# Side-chain changes in an antibody against a Sphaerotilaceae N-acetyltransferase

A surface that mixes arginines with leucine and proline poses a double problem: a binder must cover nonpolar groups while leaving charged ones with partners or access to water. Such a site, on an N-acetyltransferase from Sphaerotilaceae, was the target of an antibody Fv. All structures and binding outcomes here came from computational prediction, and none was measured experimentally.

Target sequence: MNPPVQHNPDQNRFECSLQGALALCQYRRRDGGVDFVHTEVPEALSGQGVAAAMVRQALEWARSEGLSVRPLCSYVASYMRRHPETQDLLERGA

Starting design: VH: EVQLLESGGDLIQPGGSLRLSCAASGVTLSDYEMSWVRQAPGKGLEWVSIIYQDGFIEYADSVKGRFTISRDNSKNTLYLQMHSLRAEDTAVYYCARNVSLDTDGVWGKGTTVTVSS VL: DIVMTQSPSFLSASVGDRVTITCRASQGIFLFLAWYQQKPGKAPKLLIQAIDILQSGVPSRFSGSGSGTEFTLTISSLQPEDFATYYCQQYLSDPLTFGQGTKVEIK

This is the structural model for those sequences.
Amino acid sequence: MNPPVQHNPDQNRFECSLQGALALCQYRRRDGGVDFVHTEVPEALSGQGVAAAMVRQALEWARSEGLSVRPLCSYVASYMRRHPETQDLLERGA
Amino acid sequence: EVQLLESGGDLIQPGGSLRLSCAASGVTLSDYEMSWVRQAPGKGLEWVSIIYQDGFIEYADSVKGRFTISRDNSKNTLYLQMHSLRAEDTAVYYCARNVSLDTDGVWGKGTTVTVSS
Amino acid sequence: DIVMTQSPSFLSASVGDRVTITCRASQGIFLFLAWYQQKPGKAPKLLIQAIDILQSGVPSRFSGSGSGTEFTLTISSLQPEDFATYYCQQYLSDPLTFGQGTKVEIK
């Protein structure tokens, strides 16, 4: 249950290539922060925990980089709601 | 344009069962967090259940074990199966696409469930 | 559970008035605060999300502010179509919770 997630910093995304299909979690850097803007999992990879694996590694990376997070796509927002320990990464609105 | 249309509300006796449906158009339901939210007469809004994009499900404690949320992707329809209905379940039930930073919240017009002897 | 408490529960105002509704969360909710408007017999309508982001088609007389645990919806010049019940909602964590509502009526 460990999808092969790779960080592709040249394309600002986390990705998983499996069974001839590509899943991705796209981000955009900001001063001191990161926006997660798009998550895409092909139907062929659905139900294999690929999105959760990519988002988990992306959030771990954001923590290691000292970045605050804006979860601008619903996959990342949903993950952070279901994993309260990640919520300390959230960018303060004020 | 995203539209959500609830149906299946009825007058039912305590202990009875009902299934609510929410037909969606202009949106693929499996791409979003979808909720049922209810409003008792003269009262505020109470979240009932959510189904996440990956099929993970949560319930409010007040309905856990009695209600089941489900989604039929082939029909683009959300369901709420209700069992062991009680008077306090009397409410208008709304189907809703949850708001998030990339997603406008959208609500259906509601369907009314009345549980009365 | 995160408890959302609105004040006032009821407000009587005239057309043209500046109206302020306050919402307090029982813990910090970051930017995950929304405001809804509901008219009798209708579904709630989203007005504002992320504290201060006005939704498409919502008049600019509506604005939101706040941080941490205290949030405010302001209507700068009340119009006849603004008489409704207003709800705040947190969407940081499950269960998603709403304030008890503020009914705004015409004086």

Heavy- and light-chain residues carry the prefixes H: and L:, target residues carry none, and numbering is sequential along each chain. In the starting model, H:E33 and H:D54 formed salt bridges with R81 and R82 on a target helix, CDR-H3 lay against L72 to S74, and CDR-L1 covered P71 and L90. Each candidate was built on the baseline, the best design up to that point.

## H:F56->Y

The predicted interface for H:F56->Y was about as good as that of the baseline, which was retained. Either ring at this CDR-H2 position rested against R82, so the hydroxyl apparently added little. Elsewhere, the H:Q53 hydrogen bond to S74 and the L:L96 contact with R81 disappeared.

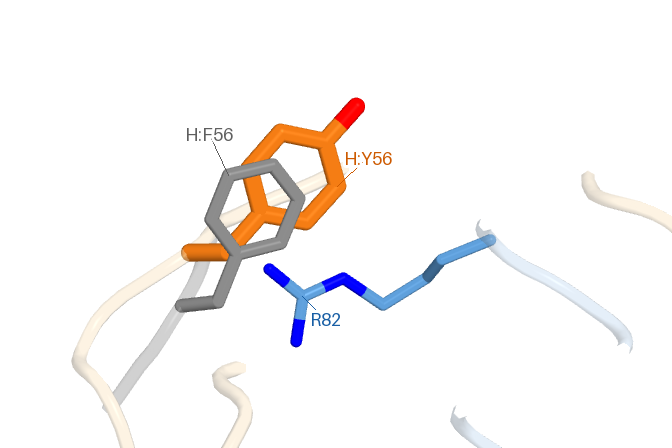
H:F56->Y beside R82, with the old side chain gray, the new one orange and the target blue. Here and below, any dashes link polar atoms that lie close in one sampled model; the description keeps to bonds found in a majority of the models.

## H:Y52->W

Prediction classed H:Y52->W as strongly affinity-reducing, and it was discarded. The CDR-H2 tyrosine had lain against S78 and R82, whereas the tryptophan variant could not be placed reliably. The larger indole may not have fitted against the helix.

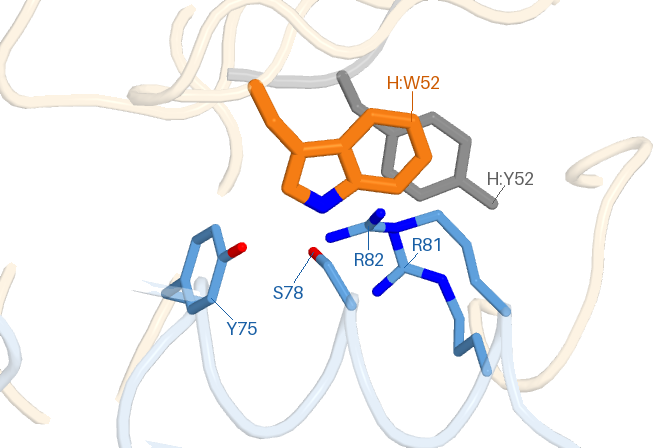
H:Y52->W with Y75, S78, R81 and R82.

## L:L92->A/L:S93->Q

Checked in silico, L:L92->A/L:S93->Q looked like a downgrade and was dropped. In CDR-L3, L:L92 had leaned on Q87, while L:S93 only grazed R81 and Q87. The candidate's pose was uncertain. Losing the leucine's nonpolar surface was a plausible cause, but the two changes were not separated.

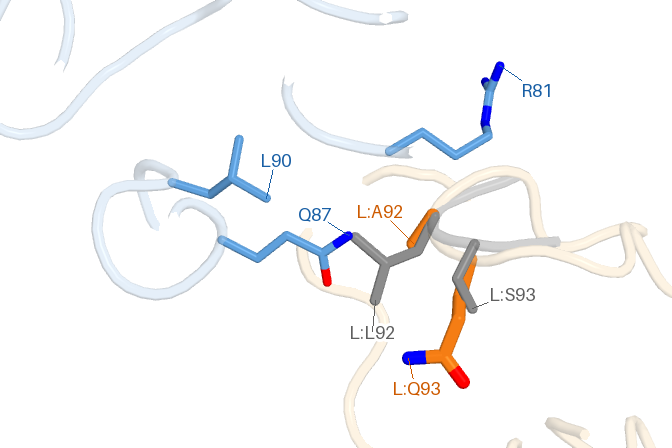
L:L92->A/L:S93->Q laid onto the earlier pose, with R81, Q87 and L90.

## L:F32->L

Following L:F32->L, the antibody was predicted to bind much more strongly, and this became the baseline. Leucine kept the CDR-L1 contacts with P71 and L90. Its neighbour L:L31 gained contacts with L90 and E91, including a backbone-to-backbone hydrogen bond to E91, although H:E33 lost its bond to S78. Replacing the rigid ring probably let the loop settle closer to the target's C-terminal segment.

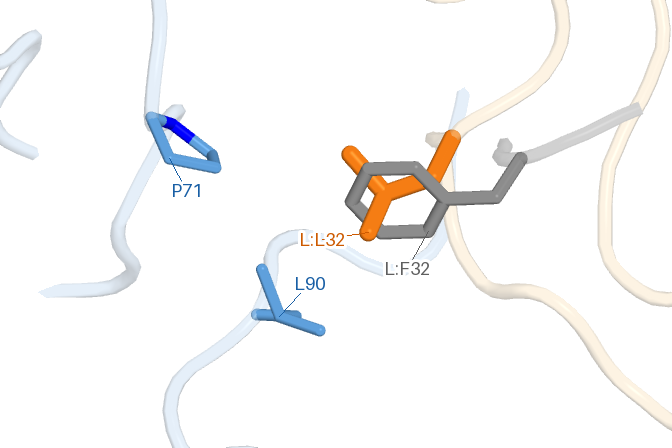
L:F32->L with P71 and L90.

## L:F30->Y/L:D94->I

As a variant of the baseline, L:F30->Y/L:D94->I was a stronger predicted binder and was carried forward. The CDR-L1 tyrosine met Q87, L90 and R92, as phenylalanine had. In CDR-L3, isoleucine lay against R81, which aspartate had scarcely reached; an arginine's hydrocarbon stem can accept a nonpolar partner. H:E33 regained its bond to S78 and H:S100 bonded to the S74 backbone, while H:L101 left V37. Neither change could be credited alone.

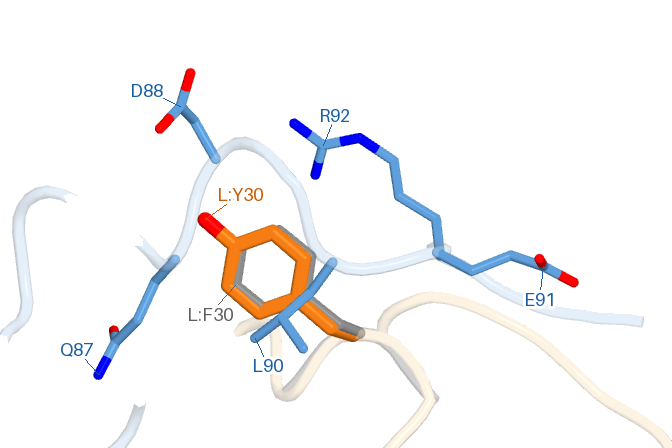
L:F30->Y with Q87, D88, L90, E91 and R92.

## H:D54->A/H:D102->T/L:D52->I

The modelled interface for H:D54->A/H:D102->T/L:D52->I was far worse than the baseline's, and the candidate was rejected. H:D54 had paired with R82, H:D102 had bonded to H38 and touched C73, and L:D52 in CDR-L2 had only brushed R70 and A94. No dependable pose remained. Removing three carboxylates near an arginine-rich surface may have cost electrostatic attraction, though their individual shares were unknown.

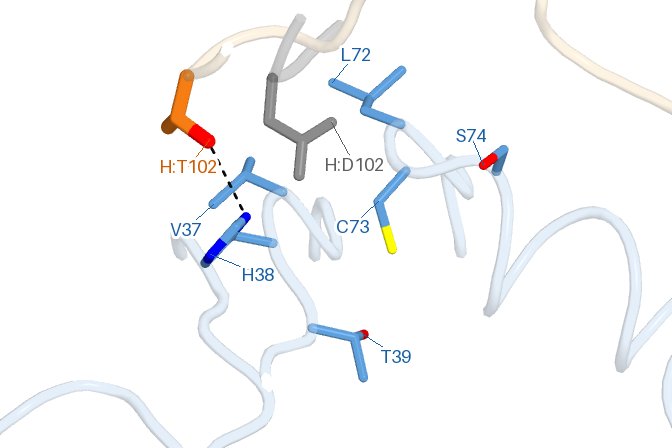
H:D102->T with V37, H38, T39, L72, C73 and S74.

## H:D102->S/L:L32->M

H:D102->S/L:L32->M was computed to be roughly affinity-neutral, leaving the baseline in place. Serine gave up the aspartate's contacts with H38 and C73, and H:S100 lost its bond to S74. Methionine, aliphatic like leucine, still covered P71 and L90. Unless the changes offset each other, the H:D102 contacts were dispensable.

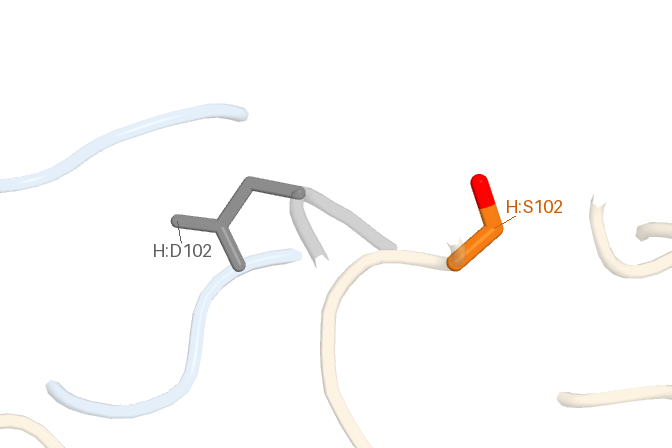
H:D102->S with the old binder laid onto the new pose and no target residue near enough to draw.

## H:S100->T/L:I51->D/L:Y91->F

In silico, H:S100->T/L:I51->D/L:Y91->F appeared to be a step down and was not kept. Threonine in CDR-H3 touched A77 instead of bonding to S74, and aspartate in CDR-L2 lost the isoleucine's contact with G93. L:F91 preserved the bond to R81, which used its backbone and needed no hydroxyl. H:L101 moved from L72 to P71, forfeiting a backbone hydrogen bond, and H:D102 released H38. These losses seemingly outweighed new heavy-chain packing on S78 and R81.

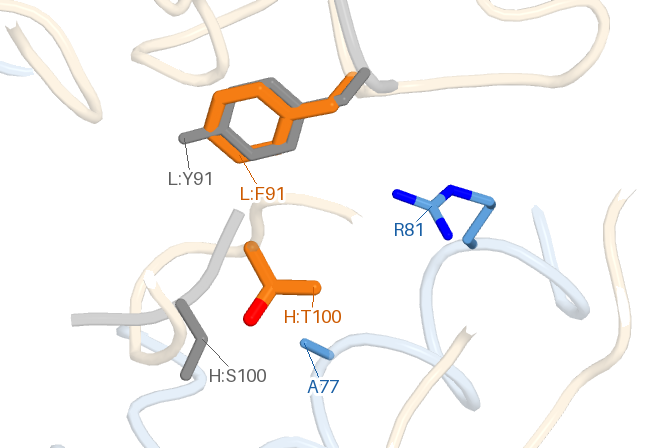
H:S100->T/L:Y91->F with A77 and R81, the old binder laid onto the new pose.

## L:I94->V

After L:I94->V, the antibody was expected to bind about as strongly as before, so isoleucine stayed. The shorter valine hardly reached R81, and H:S100 lost its contacts with S74. Close packing at L:94 therefore seemed to contribute little.

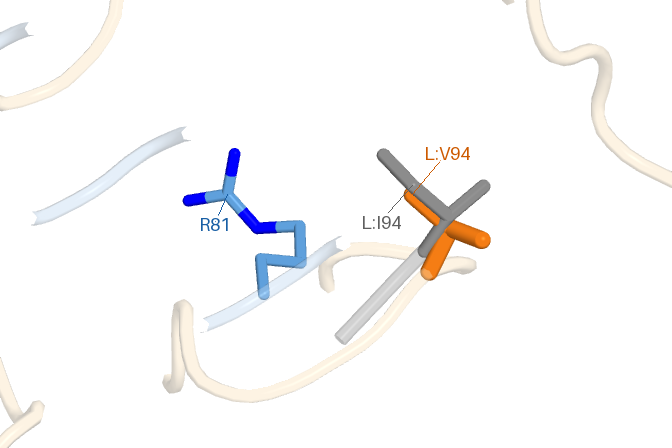
L:I94->V beside R81.

## H:Q53->T/H:S100->E/H:L101->F

Relative to the baseline, H:Q53->T/H:S100->E/H:L101->F was a stronger binder in prediction and replaced it. Threonine in CDR-H2 surrendered the glutamine's hydrogen bonds to S74 and S78 and barely met Y75. Glutamate left S74 and bonded to H38, while H:D102 withdrew from H38 and C73. Phenylalanine kept the leucine's packing and backbone bond with L72 and also reached R28 and V37 on the strands. This wider coverage plausibly repaid the lost bonds, but no change was isolated.

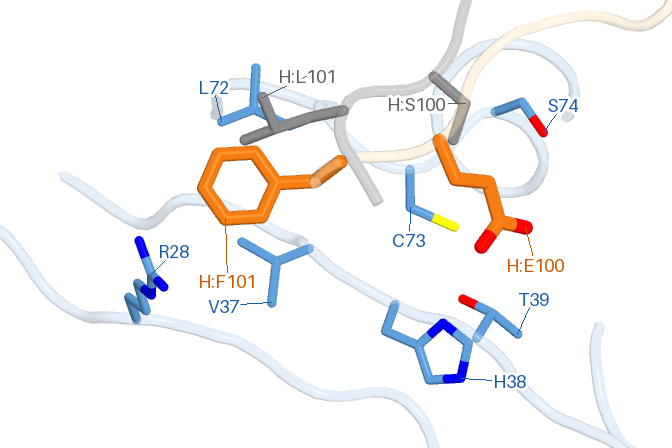
H:S100->E/H:L101->F with R28, V37, H38, T39, L72, C73 and S74.

## L:L31->G

The computed interface for L:L31->G was poorer than the baseline's, so leucine was kept. It had contacted R70, L90 and E91 and bonded to the E91 backbone; glycine merely skimmed E91. L:Y30 left Q87, and framework residues L:G66 and L:G68 lost backbone bonds to A94 and R92, although H:E33 gained contacts with S74 and S78. The leucine probably helped hold the target's tail along the light chain.

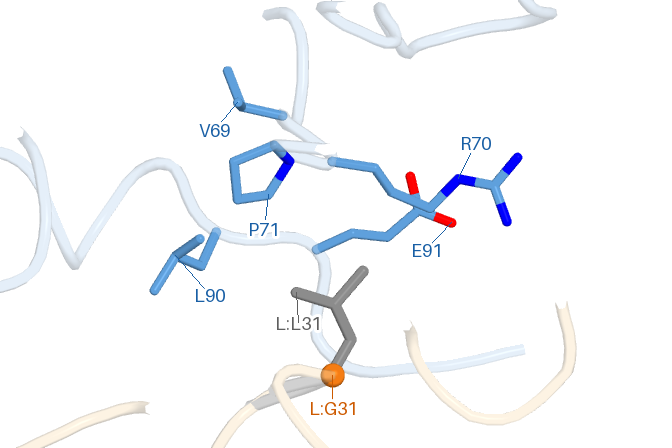
L:L31->G with V69, R70, P71, L90 and E91.

## H:E100->L/L:A50->W/L:D52->G

The prediction for H:E100->L/L:A50->W/L:D52->G was affinity-reducing, and the baseline stood. Leucine traded the H38 bond for packing on S74. In CDR-L2, tryptophan spread over R70, P71 and L72, where alanine had only grazed L72, and glycine made no lasting contact. The pose shifted: H:D102 engaged C73 and S74, but H:F101 left R28 and V37, and H:Y52 lost a hydrogen bond to R81. The added bulk apparently did not compensate.

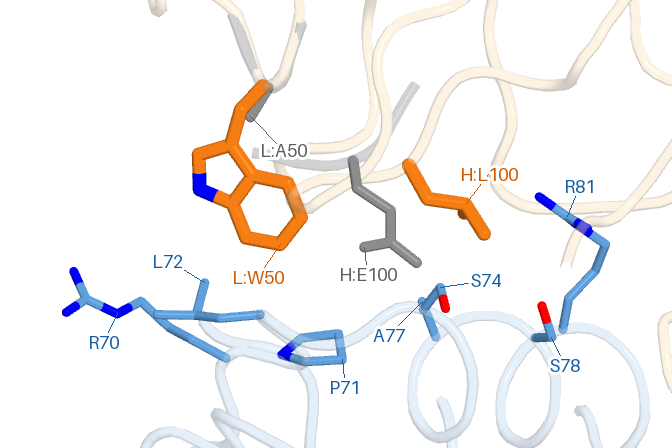
H:E100->L/L:A50->W with R70, P71, L72, S74, A77, S78 and R81, the old binder laid onto the new pose.

## L:S93->R

Examined in silico, L:S93->R seemed to make little difference and was not adopted. Like serine, arginine only brushed R81, suggesting that its charge could remain in solvent.

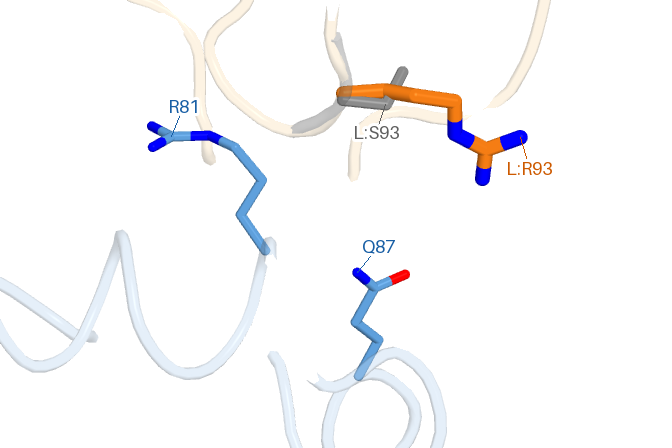
L:S93->R with R81 and Q87.

## L:S93->L

Following L:S93->L, predicted binding was far weaker, and serine was retained. The candidate had no trustworthy pose. Serine's marginal contact with R81 did not explain this, and size alone seemed an unlikely cause, since arginine had been tolerated.

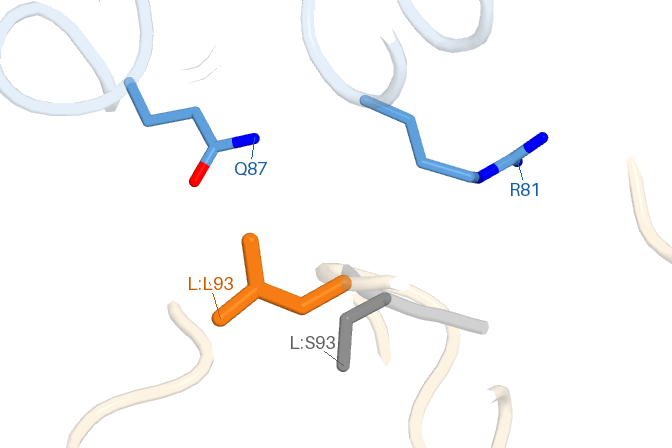
L:S93->L with R81 and Q87.

## H:F56->Y

As a variant of the current baseline, H:F56->Y was modelled as an about equally effective binder and was not taken up. Both rings again lay against R82, consistent with the aromatic face providing the contact.

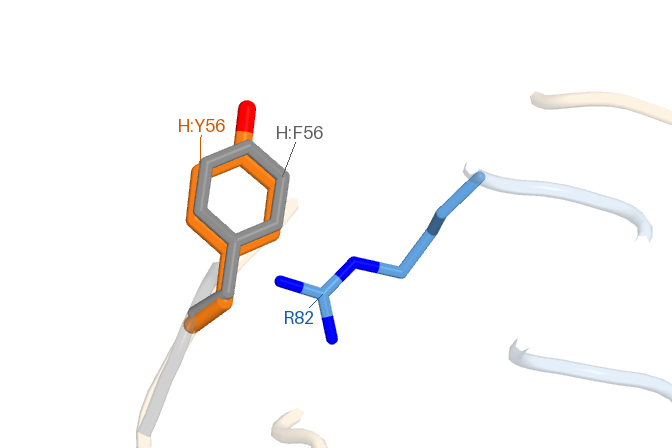
H:F56->Y beside R82.

## H:F56->Y/H:E100->S/L:L32->F

The predicted interface for H:F56->Y/H:E100->S/L:L32->F fell below the baseline's, and the candidate was set aside. Tyrosine stayed on R82 and phenylalanine on P71 and L90, but serine touched S74 instead of bonding to H38. The pose moved, bringing H:D102 onto C73 and S74 while H:F101 lost R28 and V37 and H:Y52 lost its R81 bond. Because H:F56->Y alone was neutral, the two reversions were the likelier causes. Both candidates that replaced H:E100 shifted similarly, hinting that it anchored CDR-H3.

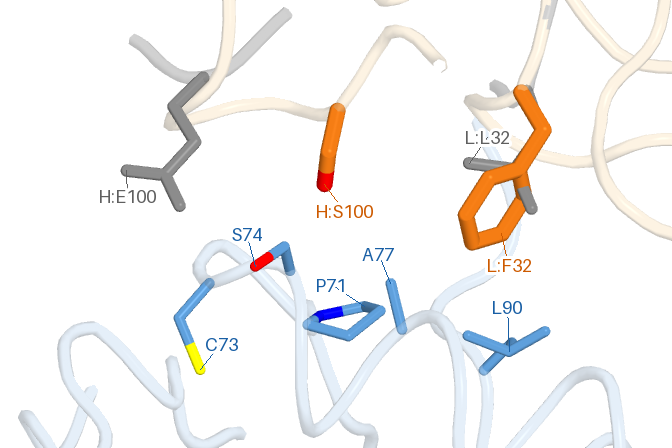
H:E100->S/L:L32->F with P71, C73, S74, A77 and L90, the old binder laid onto the new pose.

## What the predictions favored

The best design carried H:Q53->T/H:S100->E/H:L101->F/L:F30->Y/L:F32->L/L:D94->I. Its interface was confidently modelled, and it was predicted to bind far better than the starting antibody.

Final design: VH: EVQLLESGGDLIQPGGSLRLSCAASGVTLSDYEMSWVRQAPGKGLEWVSIIYTDGFIEYADSVKGRFTISRDNSKNTLYLQMHSLRAEDTAVYYCARNVEFDTDGVWGKGTTVTVSS VL: DIVMTQSPSFLSASVGDRVTITCRASQGIYLLLAWYQQKPGKAPKLLIQAIDILQSGVPSRFSGSGSGTEFTLTISSLQPEDFATYYCQQYLSIPLTFGQGTKVEIK

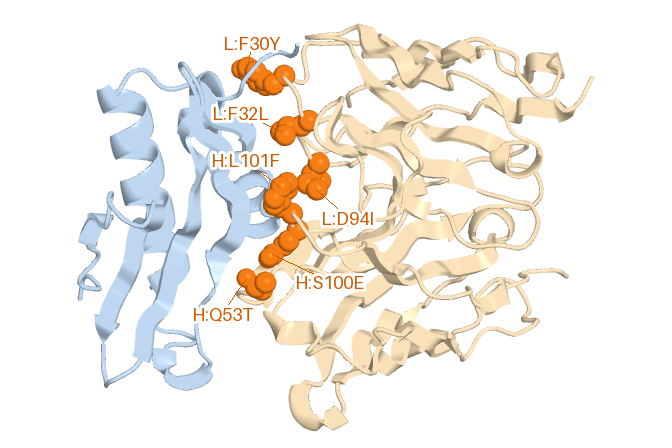
The final complex, with the target pale blue, the binder pale orange and side chains that differ from the start as orange spheres.

On the helix, the predictions favored carboxylates at H:33 and H:54 for R81 and R82, tyrosine at H:52, and either phenylalanine or tyrosine at H:56. L:Y91 bonded to R81 through its backbone, L:I94 and L:L96 lay against that arginine, and L:L92 covered Q87.

Toward the strands, they favored H:E100 bonded to H38 together with H:F101 across R28, V37 and L72. Around P71 and the C-terminal tail, they favored an aromatic ring at L:30, leucine at L:31 and an aliphatic side chain at L:32, where leucine gave the largest predicted gain. L:I51 and the backbones of L:G66 and L:G68 met the end of the tail.

The single changes to avoid were tryptophan at H:52, glycine at L:31 and leucine at L:93, and phenylalanine at L:32 was much less favorable than leucine. Combinations that removed several carboxylates, shortened L:L92 or drew H:101 away from its partners were also disfavored, though the responsible change in each remained uncertain.